The target was the FAD assembly factor SdhE from a bacterium of the Terrabacteria group, possibly represented by a single domain.

Target sequence: MNPQLLRHLWSLVERSQSSHLLALDDHGLVCWLLEQFVGQQPINQSEADQLHHYIRDKIPLIRDLAQEH

The starting design was a minibinder of 76 residues: MSEEERRRARRILRTLLRQFLDILDELIEVERALERGESLEEAEEIAYIAAFHAHQAMDLARRLKGIIRRMRRRAQ

Co-folded model of the target and the binder:
């Protein structure tokens, strides 16, 4: 996956409200992040597929990073 | 000792272990690309990804350390 995509995705996650991210189920979280990402940066189908797989694989990490102590 | 804090610590530990396994796989791919010499651009991309994931692992480890420290203080 293109490192620029990775950097932009994690910037989006960081800017997103933690309570919103934690309220979404697996499908909702992946779909919402993809919609926000594509709205800010156009990507081709190959990139979208790679990003979808990556986000799905990283759901536990996203939630752990969003979790407030 | 809070059962909720212990469950959170175990969850973060599991995520951290998975992150390190991903980093290991990425570093193995970098080694293979360096041995061939043909894939230096791909090797650089994978190394960048590994470094990014390592930074996230450090953040998780710091959180885990903090949770465990709080649990120790409450047990005193």

The site comprised two largely helical stretches of the target. One presented P3, L6, R7 and W10, while the other ran from Y54 to H69, mixing charged D57, K58 and D64 with nonpolar P60, L61 and L65. All structures and binding effects were computed, not measured.

The first mutation in the binder, I49->F in helix 2, was expected to leave affinity about the same. Neither this variant nor the starting design could be placed reliably on the target, and I49 stayed.

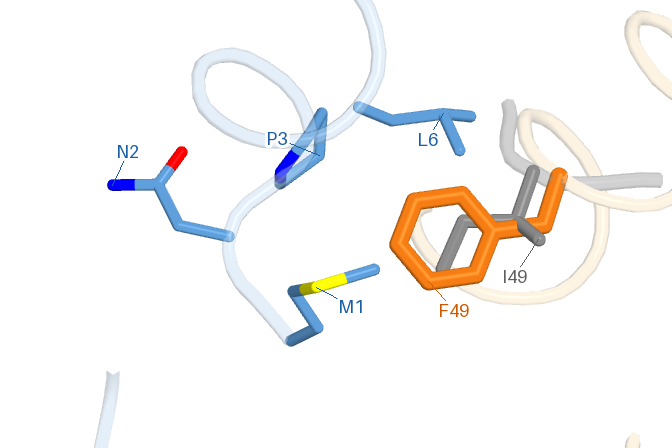
Binder I49->F with target M1, N2, P3 and L6, showing the old side chain in gray, the new in orange and target residues in blue. Here and below, any dashes link polar atoms that lie close in one sampled model; the text goes by what most predictions agree on, which may be fewer bonds.

Y48->L with L60->F seemed to hurt predicted binding. Helix 2 lost one aromatic ring and gained another, but without a dependable arrangement of the complex, no contact could explain the decline.

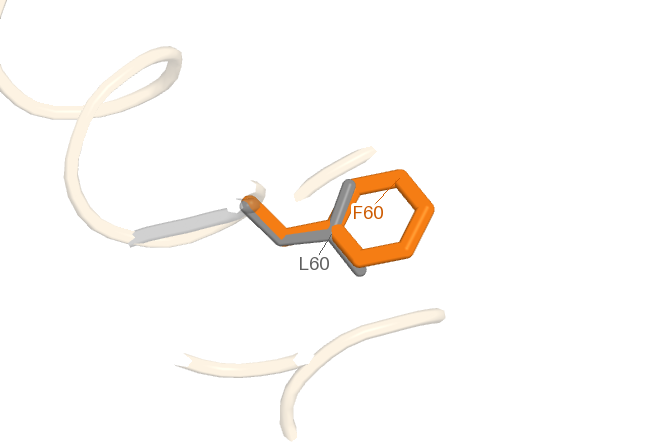
Binder L60->F, with the old binder overlaid on the new pose and no target residue near enough to draw.

A variant carrying R6->E, H53->L and Q56->E was predicted to bind less well than the starting design. It made the binder more negative and position 53 nonpolar, but its placement remained uncertain, leaving the cause unknown.

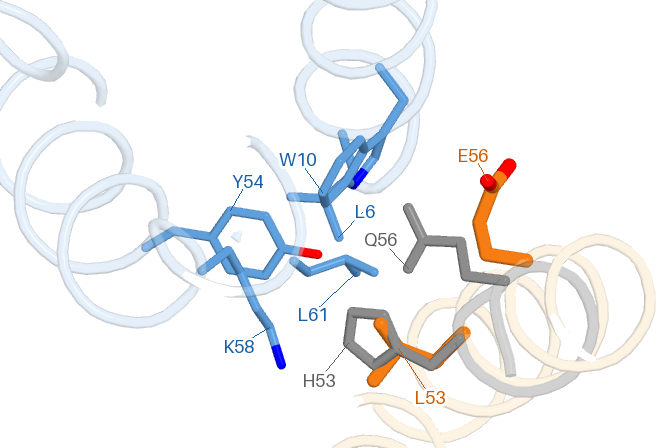
Binder H53->L and Q56->E with target L6, W10, Y54, K58 and L61.

When introduced together, R11->P and E45->Q impaired modelled binding. Proline lacks the backbone amide hydrogen that helices rely on and may have disturbed helix 1, although there were no reliable contacts to compare.

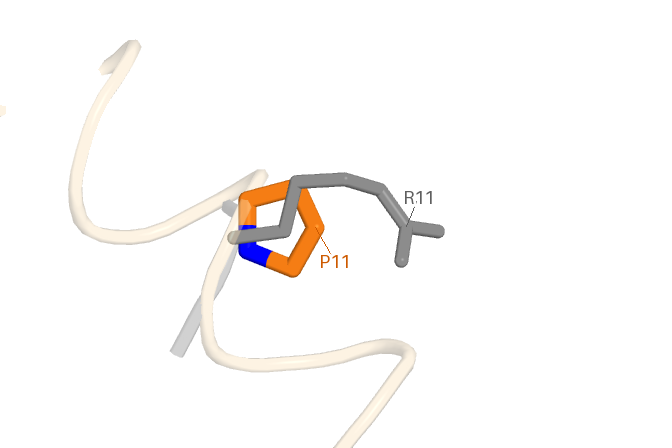
Binder R11->P, with the old binder overlaid on the new pose and no target residue within drawing range.

I12->M with I49->Y rendered the design a weaker predicted binder. Again no definite interface emerged to explain why, and the starting sequence remained the best design so far.

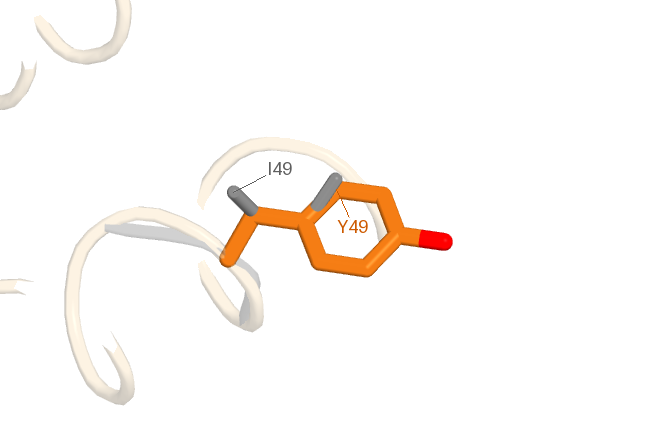
Binder I49->Y, with the old binder superimposed on the new pose and no target residue close enough to show.

I28->R with F52->I was expected to raise affinity greatly, and both were kept. The binder now took up a well-defined position, with I52 lightly brushing target P3, L6, R7 and W10, while R28 made no lasting contact. The smaller isoleucine may have let the helices approach where phenylalanine could not, though an indirect contribution from R28 was also possible.

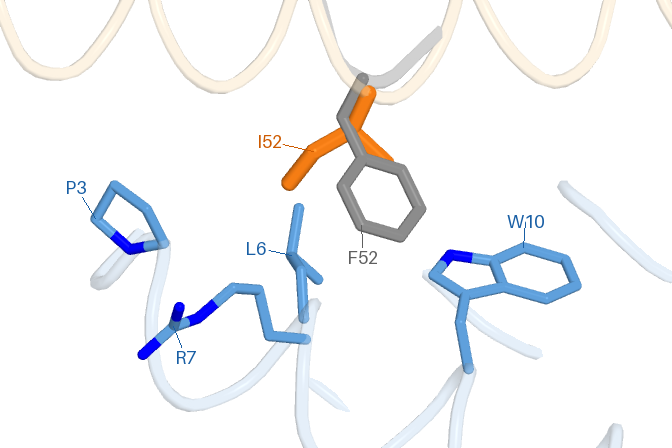
Binder F52->I with target P3, L6, R7 and W10.

I12->R with Y48->E seemed to help predicted binding and was carried forward. Binder R12 lay against target D64, as isoleucine had, and added packing and a hydrogen bond with Q67. Binder E48 still touched target P3 but replaced tyrosine's hydrogen bond to R7 with a salt bridge. Binder I52 settled against target P3 and R7, although contacts elsewhere with target L61 and the D64 backbone were lost. Better charge matching at either position may have outweighed those losses.

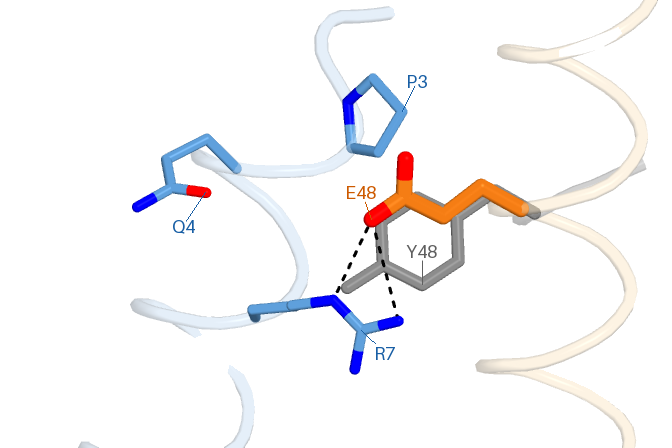
Binder Y48->E with target P3, Q4 and R7.

With R18->N and I52->A, the variant fell far behind the best design so far in computed binding. Binder R18 had formed a salt bridge with target D57, and I52 had rested against target P3 and R7. With both shortened, the complex no longer had a reliable arrangement. Losing the charge pair, the nonpolar packing or both could have been responsible.

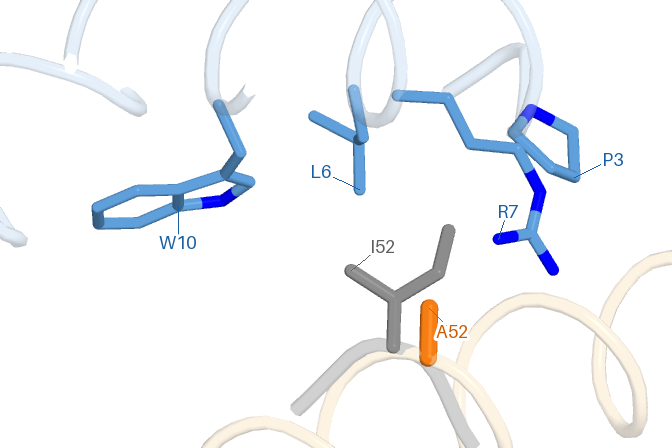
Binder I52->A, overlaid on the earlier design's pose, with target P3, L6, R7 and W10.

When introduced alone, E3->R had little effect on predicted binding and was not kept. Neither side chain engaged the target consistently, which probably explained why reversing the charge was tolerated. A new contact between binder I67 and target H69 brought no evident benefit.

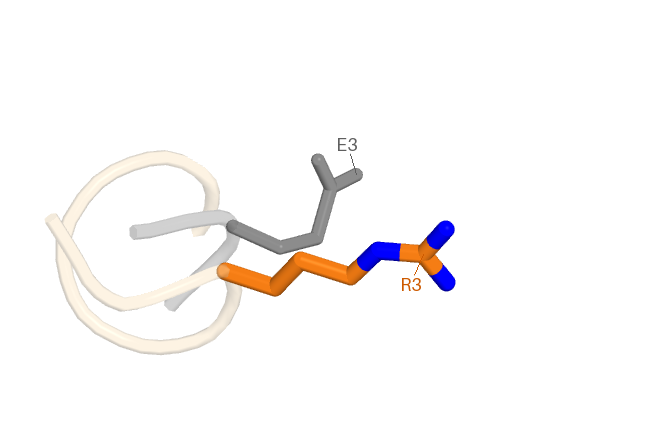
Binder E3->R, with no target residue near enough to draw.

R8->M, L21->G and E48->A rendered the design a stronger predicted binder, and all were retained. Binder position 8 lost a glancing touch with target Q67 and H69, and position 21 had no stable target contact before or after. Binder A48 gave up the salt bridge to target R7 but still met P3, while binder L60 gained packing against target L61. That bridge thus appeared dispensable, although the contacts did not reveal which mutation helped.

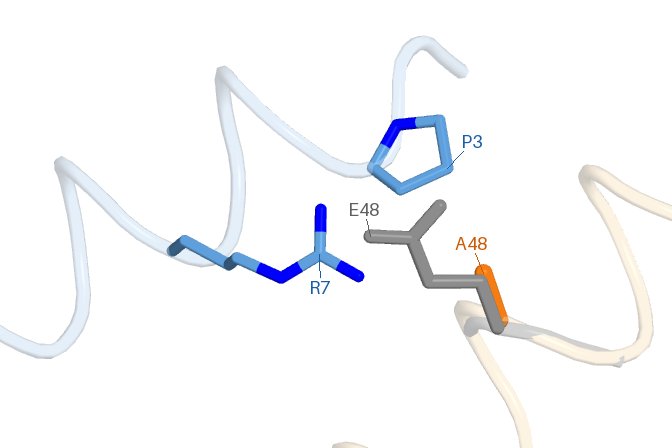
Binder E48->A with target P3 and R7.

H53->D was expected to raise affinity and was adopted. Both side chains hydrogen-bonded to target Y54, but a carboxylate may have been the better acceptor for its hydroxyl, particularly with positive target K58 nearby. Packing also spread, as binder T15, I52 and D59 reached target P60, L6 and L65, respectively.

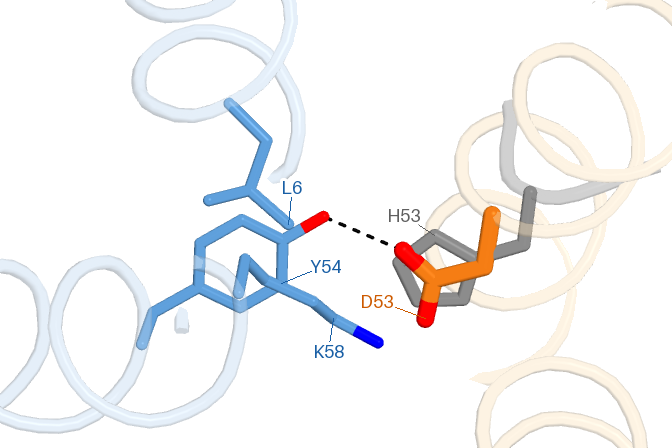
Binder H53->D with target L6, Y54 and K58.

E45->Q with D59->K seemed not to matter for predicted binding, and neither was kept. Binder position 45 still touched target P3, while K59 preserved the contact with target L65 and added a salt bridge to E14. Exposed charge pairs often barely repay the cost of displacing water, which may have applied here.

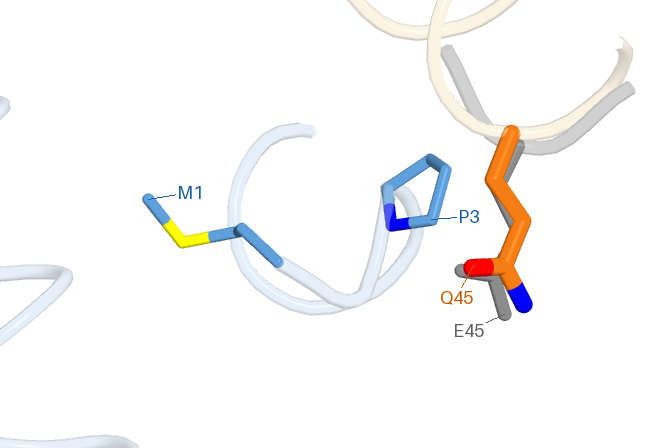
Binder E45->Q with target M1 and P3.

A variant with R11->Q and L60->F left the best design so far as the better predicted binder. Binder Q11 lost arginine's salt bridge to target D64 and hydrogen bond to Q67. Binder F60 kept target L61 and D64 as neighbours but exchanged L65 for P60. Binder T15 also lost its hold on target L61 and D64. New contacts, including a salt bridge from binder R12 to target D64, apparently did not compensate.

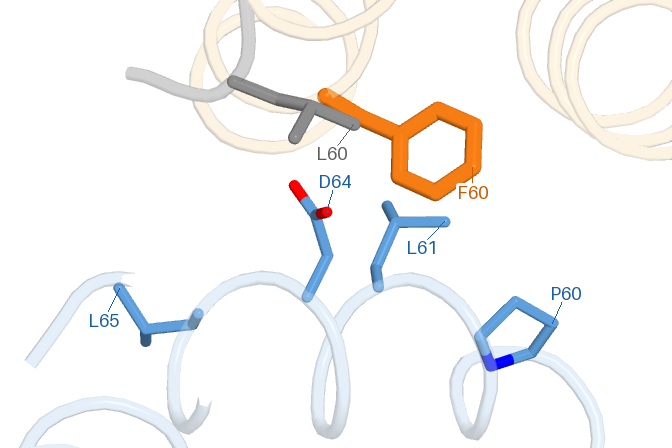
Binder L60->F with target P60, L61, D64 and L65.

When introduced together, Q56->A and R63->K improved modelled binding, and both were carried forward. Binder A56 lay against target W10, as glutamine had, perhaps suiting the indole ring without burying a polar amide. Binder K63 still met target L65 but lost arginine's hydrogen bond to that backbone and its contact with H69. Binder R12 gained a hydrogen bond to the target H69 backbone, and binder D59 left target L65. The two mutations' contributions could not be separated.

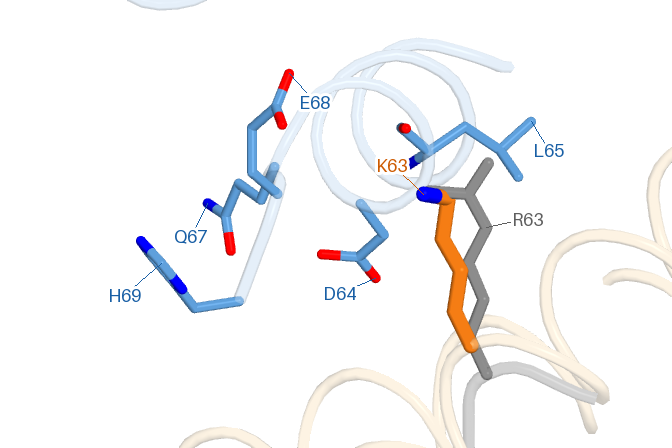
Binder R63->K with target D64, L65, Q67, E68 and H69.

Q19->E rendered the binder neither more nor less potent in the predictions, so Q19 stayed. A hydrogen bond to target K58 became a salt bridge with added packing, and contact with target L61 persisted. This lysine seemed about equally well served by a neutral or a charged partner.

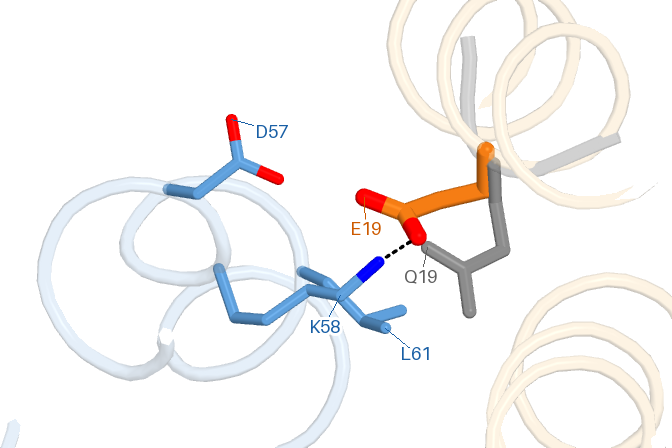
Binder Q19->E with target D57, K58 and L61.

E45->N, A48->I and I49->M were expected to lower affinity greatly. The shorter binder N45 still reached target P3 but lost glutamate's packing and backbone hydrogen bond with M1. Binder I48 touched target P3 as alanine had, whereas M49 lost P3 and kept only L6. A poorer fit around the target's amino terminus was a plausible cause, despite a new salt bridge between binder D53 and target K58.

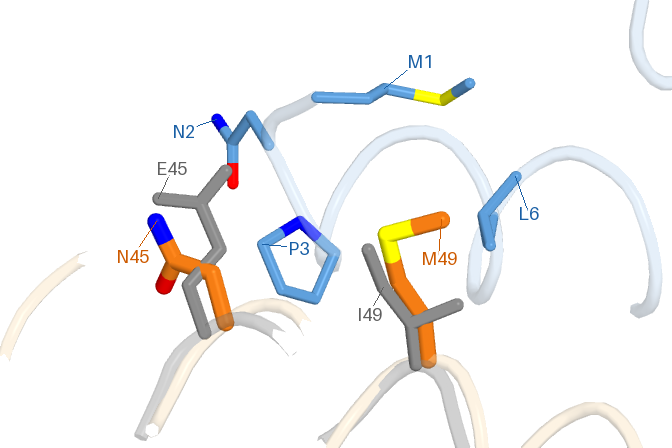
Binder I49->M and E45->N with target M1, N2, P3 and L6.

R11->Q with R12->M seemed to make little difference to predicted binding and was not adopted. Binder Q11 held target D64 by a hydrogen bond instead of a salt bridge, and M12 stayed against D64 while losing target Q67 and H69. Neither arginine therefore appeared essential. This cast suspicion on L60->F in the earlier pairing with R11->Q, although the surrounding sequences differed.

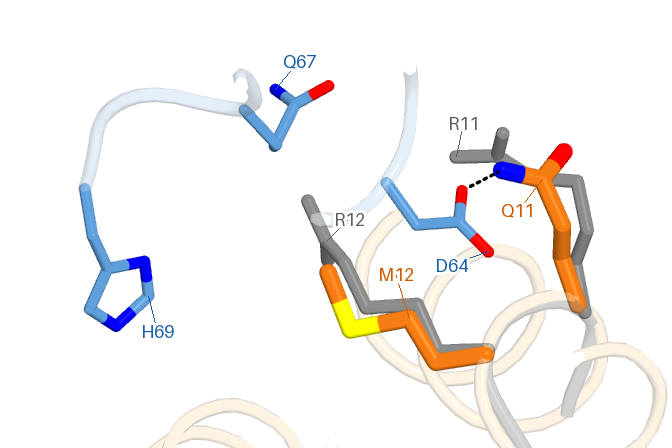
Binder R12->M and R11->Q with target D64, Q67 and H69.

The best design overall was the variant that introduced Q56->A and R63->K, which also carried R8->M, I12->R, L21->G, I28->R, Y48->A, F52->I and H53->D. It had a confidently modelled interface and was predicted to bind far better than the starting design.

Final sequence: MSEEERRMARRRLRTLLRQFGDILDELREVERALERGESLEEAEEIAAIAAIDAHAAMDLARKLKGIIRRMRRRAQ

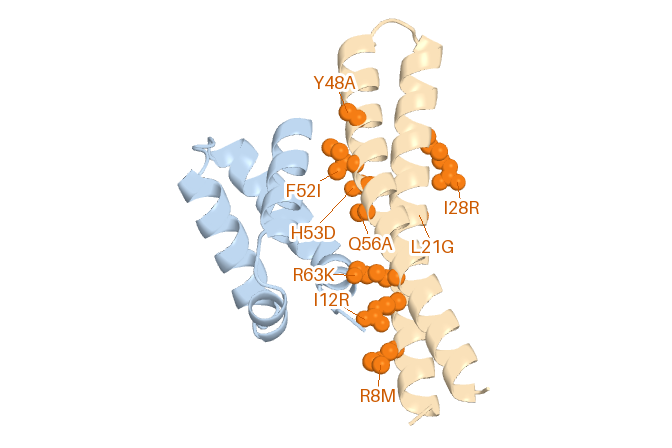
The final complex, with the target in pale blue, the binder in pale orange and side chains that differ from the start as orange spheres.

For this target, the predictions favored compact nonpolar side chains along binder helix 2. A48, I49 and I52 covered the patch formed by target P3, L6 and R7, A56 met target W10, and L60 lay against target L61, D64 and L65, with binder K63 and I67 extending the contact over target L65 and H69. Among polar positions, binder E45 reached the target M1 backbone, and aspartate at 53, facing target Y54, was the only gain traced to a single mutation.

On binder helix 1, the favored design offered polar partners: R11 and T15 for target D64, R18 for target D57, and Q19 and D22 for target K58. Charge appeared optional at binder positions 11, 12 and 19, and extra salt bridges did not reliably improve predicted affinity. Although the evidence came from combined mutations, the predictions argued against phenylalanine at binder position 52 or 60, proline within helix 1, trimming R18 and I52 together, and reshaping positions 45, 48 and 49 at the expense of their contacts with the target's amino terminus.